# Side-chain replacements in a nanobody directed at a DUF2314 domain-containing protein

The binder covered a patch of β-strands and neighbouring loops on its target, a DUF2314 domain-containing protein, where hydrophobic side chains lay among charged and polar ones. None of the binders was made or assayed, and all structures and binding effects are computed predictions.

Target sequence: MTELPPGFRQIRLELAREKGHPEGARNFGYSFVAPLDESGHIDPALWAKHRDACRVLRFRPDEADESGHLVRRPGGSWAFRYDIHGSDDDEAGYRFGEEKFDVGEYVSIREDEDEIHTFRVVSVESLR

Starting nanobody: EVQLVESGGGLVQAGGSLRLSCVASGITIEYNILAWYRQPPGNERDWVATIWLFFTLYADSVKGRFTVSRDNAKNTLYLQMNSLEPEDTATYYCWDSDAKIWGQGTLVTVSS

The predicted pose of the binder on its target:
């Protein structure tokens, strides 16, 4: 893995409160690496230069973890694409380009069958 | 050649502790998604723990007793196992998800 420039963060997302999970869930979420600009938004130029480093790990209770990459969709939005799945199974990050990734912020991800879940940013760790 | 080599297994009494090591050669593991798995006798290989940079996650059966860690200077993955139970008896394997390679395993036997 090539040494990364400053700005790369490891971000952890955990399921926020919703129907069926009244207190959220710590074992339901994502961890991913992305370059963030000074405003806490994903930096598309740095992402494009270091795509292979922008990995994601999807974790669910009672399921094997899935790994993949942060990808940019046509139109400039973001998604998670998993190594053993095709692009039809991409999980779209609702407003990833508009949201800042700071601890305590909420982000939404569209999963299979157009189900949208909200996740809380629980950690943002600098890799350098 | 890329290799993962586990060590530190052995016979231990229930309630005891062991630290397993997984030394990588031919690759640098610092940024990789790494995991420990275990295979109890006559059973399938089960996930134990994952480490990736600052991220860790544990199987419910080992949470609070096992700790996964990494020493980047030694290019080595560790599993600290405390409060061992006979049900922890298994061959333990390290896995590098990025390199797609398994270690050969180290046997842990926990006697009652």

Residues are numbered sequentially along each chain, without an antibody numbering scheme. Each round made a replacement in the working design, the best binder up to that point, and was compared with it.

## Round 1: tryptophan 52 to leucine

The binder's Trp52, in CDR2, lay against target Ser31, Phe32, Val33, Arg55, Val56 and Leu57, and its backbone hydrogen-bonded to Gln10. The leucine variant was predicted to lose much of its affinity. It could not be placed reliably on the target, suggesting that the broad indole ring anchored the complex.

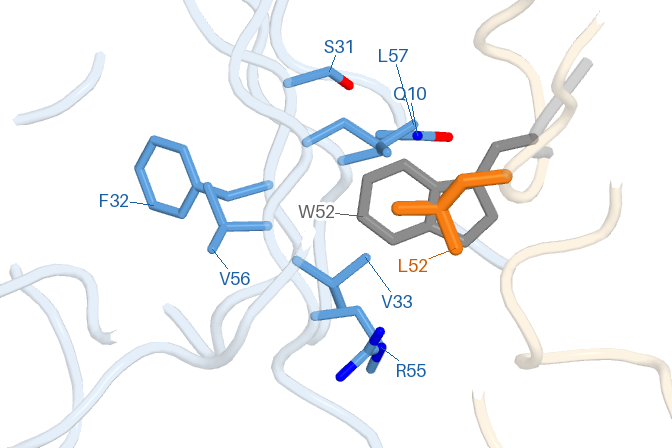
Tryptophan 52 to leucine near target Gln10, Val33, Arg55 and Leu57, with the old side chain gray, the new one orange and target residues blue. In every panel, a dashed line is a polar contact in that particular model; only those that persist from model to model count as bonds in the text.

## Round 2: lysine 100 to arginine

Lys100, in the binder's CDR3, had no consistent contact with the target. In a word, the predicted effect was neutral. Arginine kept the positive charge and likewise found no steady partner, so lysine stayed.

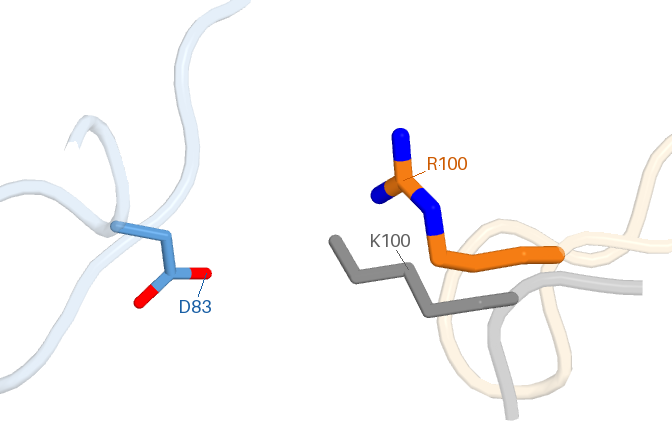
Lysine 100 to arginine, with target Asp83.

## Round 3: leucine 53 to valine

Leu53 of CDR2 rested against target Gln10 and Leu127. The replacement reduced predicted binding. The binder settled differently, with Val53 meeting target Met1, and the backbone hydrogen bonds from Trp52 and Phe54 to Gln10 were lost. In this design, the shorter side chain may have held the loop less securely.

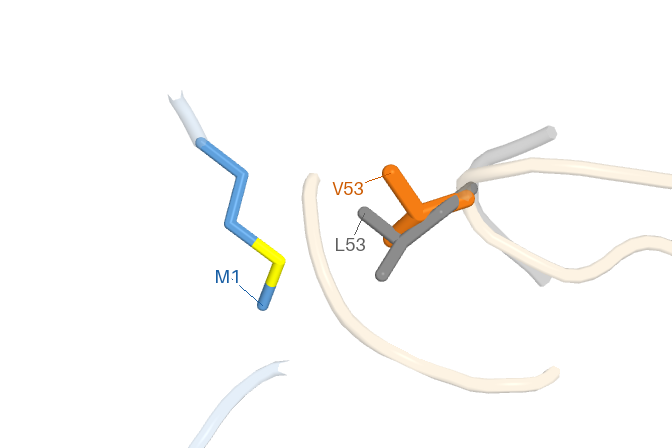
Leucine 53 to valine near target Met1, with the old binder laid onto the new pose.

## Round 4: tyrosine 31 to serine

Tyr31, in CDR1, leaned on target Met1. The serine variant was expected to bind far less avidly than the working design. Ser31 only grazed target Arg55, and the repositioned binder lost Trp52's contacts with target Gln10, Ser31 and Phe32. Serine probably offered too little nonpolar surface to engage Met1.

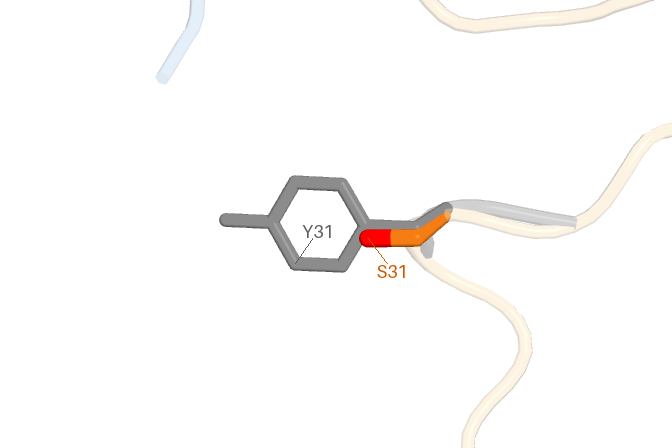
Tyrosine 31 to serine, with the old binder laid onto the new pose and no target residue near enough to draw.

## Round 5: threonine 50 to phenylalanine

Thr50 of CDR2 made only glancing contact with target Leu57 and Asp65. With phenylalanine, predicted binding became much worse. The ring pressed against both residues, but the binder moved and Tyr31 left target Met1, suggesting insufficient room for it.

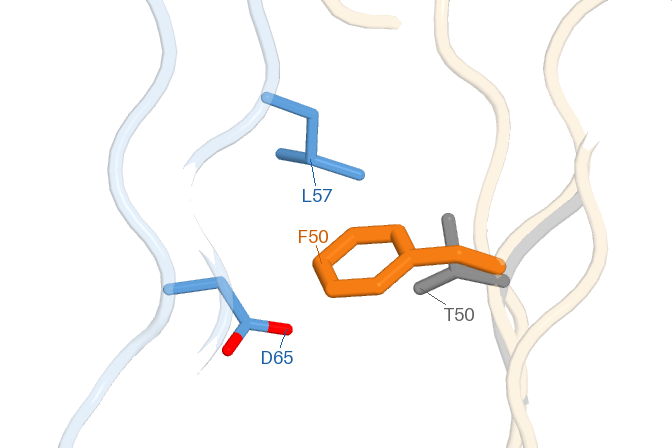
Threonine 50 to phenylalanine, with target Leu57 and Asp65.

## Round 6: phenylalanine 55 to leucine

Phe55 of CDR2 touched target Arg12, Ser31, Leu57 and Phe59, with a backbone hydrogen bond to Gln10. Carrying leucine, the binder was predicted to attach more firmly, and this became the working design. Leu55 retained only the Arg12 and Ser31 contacts. Binder Thr56 lost its backbone bond to Arg12, while Ser97 gained a hydrogen bond to target Ser67. The smaller side chain may have eased the fit, although the contacts alone did not explain the gain.

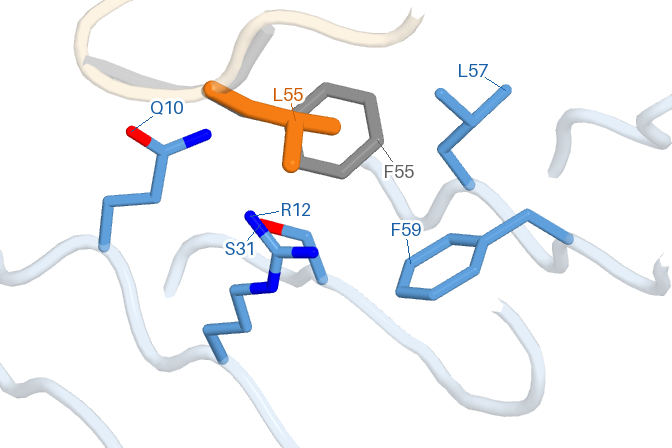
Phenylalanine 55 to leucine, with target Gln10, Arg12, Ser31, Leu57 and Phe59.

## Round 7: tyrosine 31 to glutamine

The binder's Tyr31 still lay against target Met1. The glutamine variant was predicted to lose substantial affinity. Gln31 merely brushed target Thr2 and Leu4, and Ser97's bond to Ser67 disappeared. Since glutamine is longer than serine, polarity seemed the likelier shared problem.

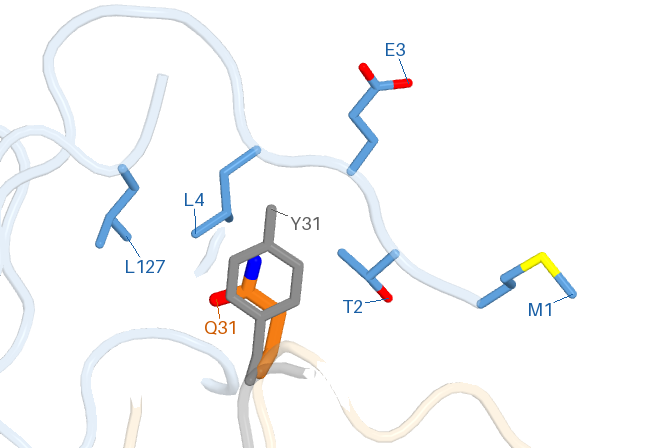
Tyrosine 31 to glutamine, with target Met1, Thr2, Leu4 and Leu127.

## Round 8: leucine 57 to proline

The binder's Leu57, in CDR2, contacted target Phe59. The predicted result was, in short, far worse. Proline made no lasting contact, and Tyr31 parted from target Met1. Its ring restricts the backbone and removes an amide hydrogen, which may have distorted CDR2.

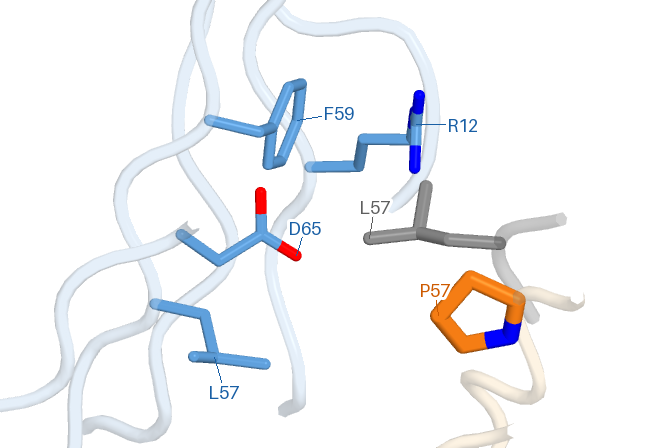
Leucine 57 to proline, with target Arg12, Leu57, Phe59 and Asp65.

## Round 9: phenylalanine 54 to serine

Phe54 of CDR2 lay across target Glu125 and Leu127 and bonded to Gln10 through its backbone. Serine reduced computed binding. It kept the backbone bond and added hydrogen bonds to Gln10 and Glu125, while binder Trp47 and Ser97 gained contacts. In this design, these apparently did not repay the loss of the ring's nonpolar contact.

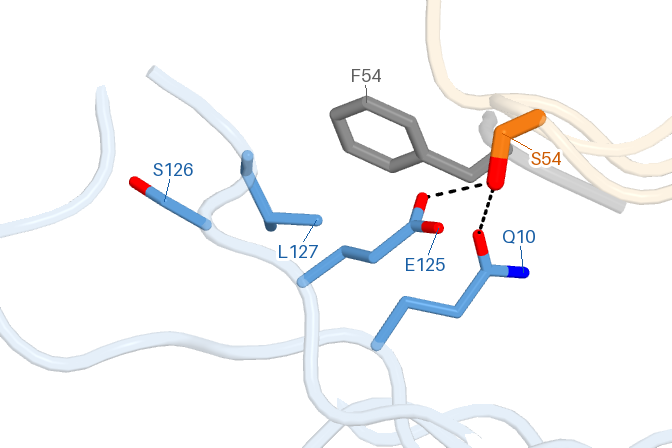
Phenylalanine 54 to serine, with target Gln10, Glu125, Ser126 and Leu127.

## Round 10: leucine 57 to asparagine

Binder Leu57 again started against target Phe59. The asparagine variant was expected to bind more avidly, and it became the working design. Asn57 hydrogen-bonded to target Arg12 and Asp65, and framework Trp47 came against Ala64 and Asp65. Binder Leu55 moved from target Arg12 and Ser31 to target Leu57. A compact amide that both donates and accepts hydrogen bonds probably suited these oppositely charged neighbours.

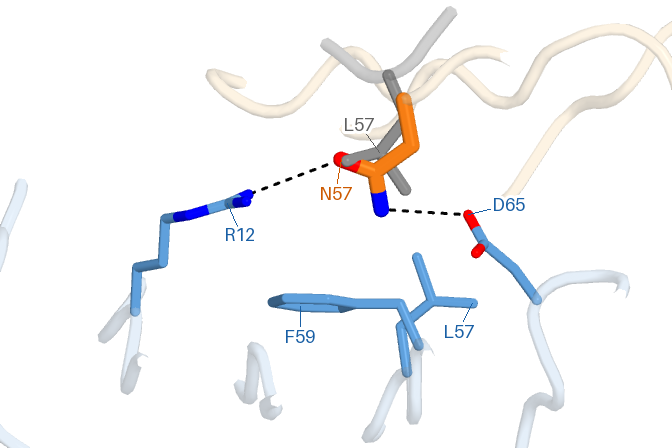
Leucine 57 to asparagine, with target Arg12, Leu57, Phe59 and Asp65.

## Round 11: threonine 50 to isoleucine

Binder Thr50 now touched target Leu57 and hydrogen-bonded to Asp65. With isoleucine, predicted binding fell sharply. The Leu57 contact survived, but the Asp65 bond went, along with Trp47's contacts and Asn57's bond to Arg12. The threonine hydroxyl appeared to support this polar cluster.

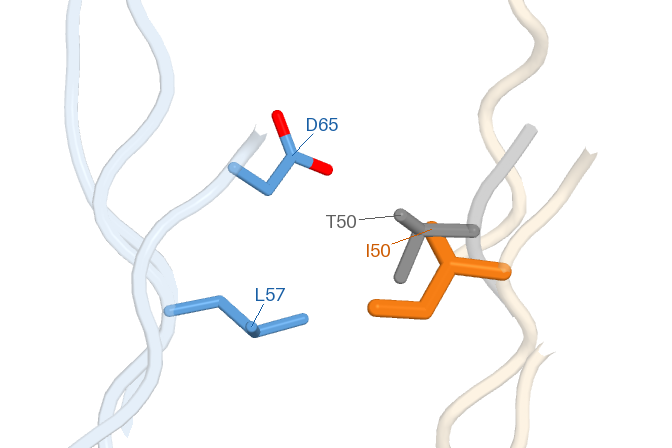
Threonine 50 to isoleucine, with target Leu57 and Asp65.

## Round 12: tyrosine 31 to methionine

Binder Tyr31 remained in contact with target Met1. Carrying methionine, the binder was predicted to attach about as firmly, and tyrosine was retained. Met31 preserved the contact that serine and glutamine had lost, suggesting that a sizeable hydrophobic side chain mattered more than aromaticity.

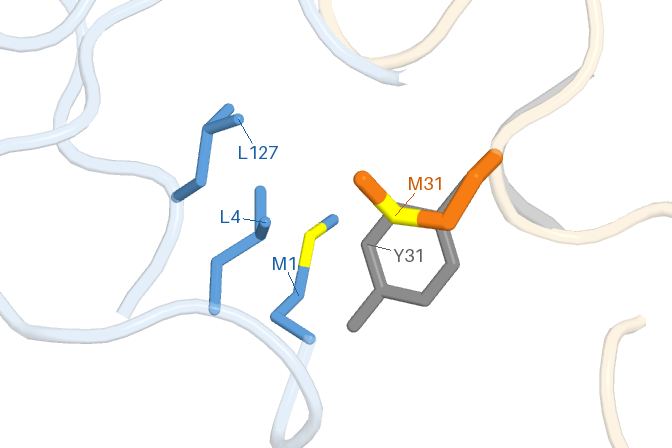
Tyrosine 31 to methionine, with target Met1, Leu4 and Leu127.

## Round 13: tryptophan 52 to leucine

In the updated working design, Trp52 still spanned target Ser31 to Val33 and Arg55 to Leu57, with its backbone bonded to Gln10. The variant was predicted to suffer a large loss of affinity. Leu52 reached only Arg55, Leu57 and Ser67 in a displaced complex, and Trp47 left Ala64 and Asp65. Leucine again seemed too small to replace the indole.

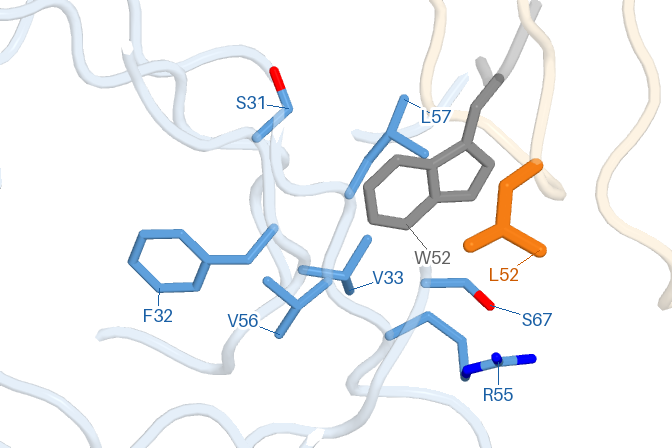
Tryptophan 52 to leucine, with target Ser31, Phe32, Val33, Arg55, Val56, Leu57 and Ser67.

## Round 14: phenylalanine 54 to serine

Binder Phe54 still covered target Glu125 and Leu127 and kept its backbone bond to Gln10. The predicted effect was essentially neutral, and phenylalanine stayed. Ser54 only skimmed Gln10 and Glu125. Trp52 and Asn57 lost their respective bonds to Gln10 and Arg12, while Ile33 and Asp98 gained contacts. The ring seemed more dispensable than in round 9, though the contacts did not show why.

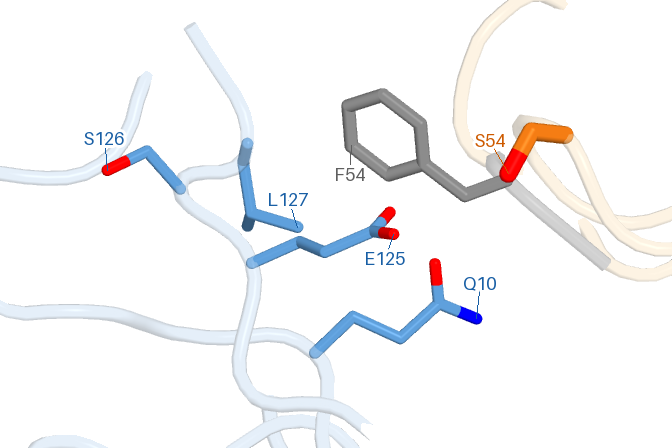
Phenylalanine 54 to serine, with target Gln10, Glu125, Ser126 and Leu127.

## Round 15: isoleucine 33 to leucine

Ile33 of CDR1 sat against target Arg55 and Leu57. The replacement greatly reduced predicted binding. Leu33 kept only the Leu57 contact. Because the side chains are isomers, isoleucine's β-branched shape probably mattered, although this small contact change hardly explained so large an effect.

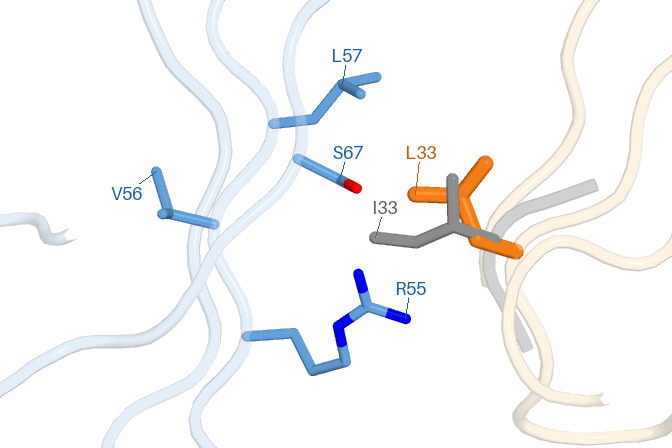
Isoleucine 33 to leucine, with target Arg55, Val56, Leu57 and Ser67.

## Round 16: asparagine 57 to phenylalanine

Binder Asn57 lay against target Asp65 and hydrogen-bonded to it and to Arg12. The phenylalanine variant was expected to bind far less avidly. No dependable arrangement of the complex emerged. The ring could not supply those bonds and was probably too bulky for a site that had accommodated leucine.

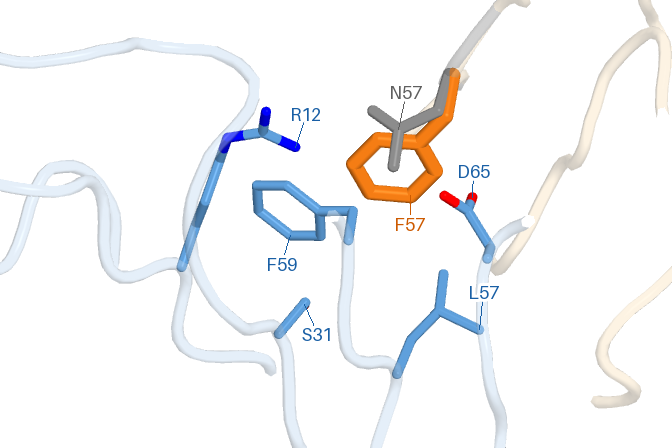
Asparagine 57 to phenylalanine near target Arg12, Phe59 and Asp65, with the variant laid onto the earlier design's pose.

## Round 17: leucine 53 to valine

Binder Leu53 touched target Gln10 and Leu127. With valine, predicted binding stayed about level, and leucine was kept. Val53 held onto Leu127, although Asn57 lost its bond to Arg12. Unlike in round 3, the binder stayed in place, perhaps steadied by the replacements adopted since.

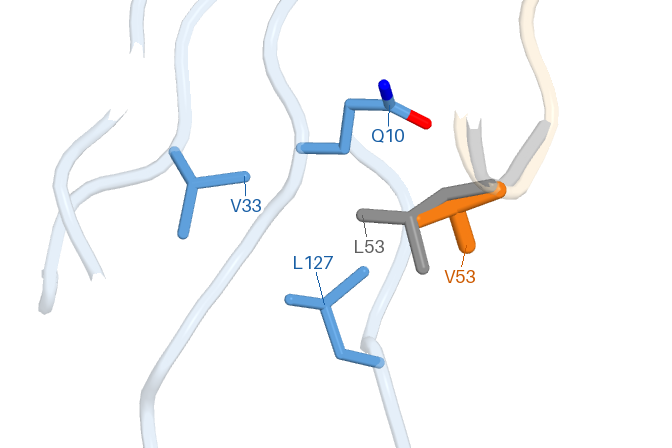
Leucine 53 to valine, with target Gln10, Val33 and Leu127.

## Round 18: threonine 50 to asparagine

Binder Thr50 combined contact with target Leu57 and a hydrogen bond to Asp65. Carrying asparagine, the binder was predicted to attach much less firmly. Asn50 kept the bond but lost Leu57, the reverse of isoleucine. The site apparently favored a small side chain able to do both.

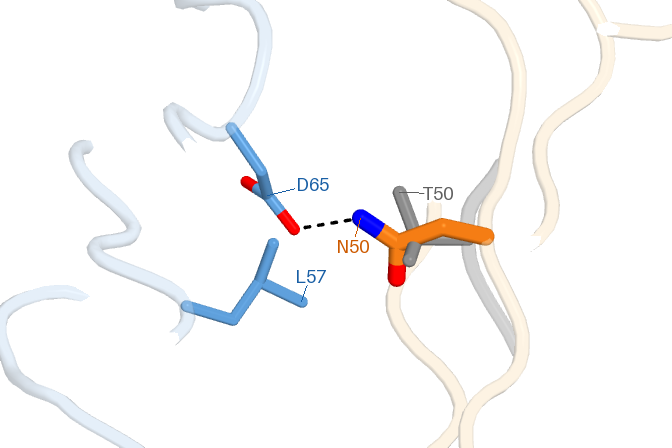
Threonine 50 to asparagine, with target Leu57 and Asp65.

## The resulting design

The best design carried phenylalanine 55 to leucine and leucine 57 to asparagine. It was predicted to bind far better than the starting nanobody, with a confidently modelled interface.

Final nanobody: EVQLVESGGGLVQAGGSLRLSCVASGITIEYNILAWYRQPPGNERDWVATIWLFLTNYADSVKGRFTVSRDNAKNTLYLQMNSLEPEDTATYYCWDSDAKIWGQGTLVTVSS

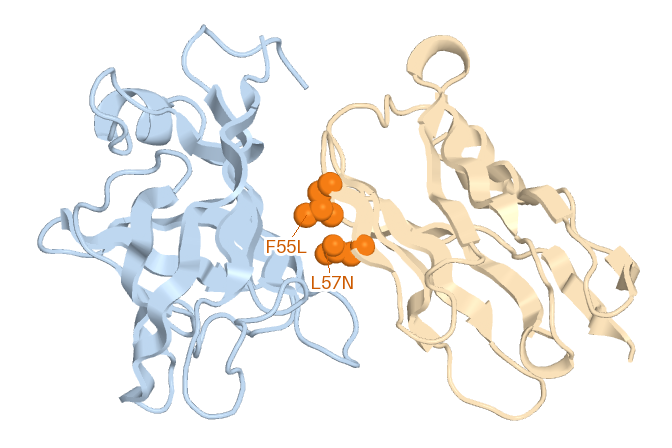
The whole final complex, with the target pale blue, the binder pale orange and the side chains that differ from the start as orange spheres.

## What the predictions favor at this surface

The predictions favored a hydrophobic centre, with the binder's Trp52 spread over the target strands and β-branched Ile33 against target Arg55 and Leu57. Binder position 31 needed a sizeable hydrophobic side chain, tyrosine or methionine, for target Met1. Leucine was preferred to phenylalanine at position 55. Binder Leu53 and Phe54, beside target Leu127, tolerated smaller residues only in the final design.

Around target Arg12 and Asp65, compact hydrogen-bonding residues were favored: asparagine at binder position 57, and threonine at 50, whose methyl group could also meet target Leu57. The final model also linked binder Ser97 to target Arg55 and Ser67 and Asp98 to Arg55 by a salt bridge, and it left binder Asp60 near the like-charged target Asp62, but none of these positions was varied.

The predictions argued against leucine at binder positions 33 or 52, serine or glutamine at 31, proline or phenylalanine at 57, and any of the larger side chains tried at 50, even when they added contacts.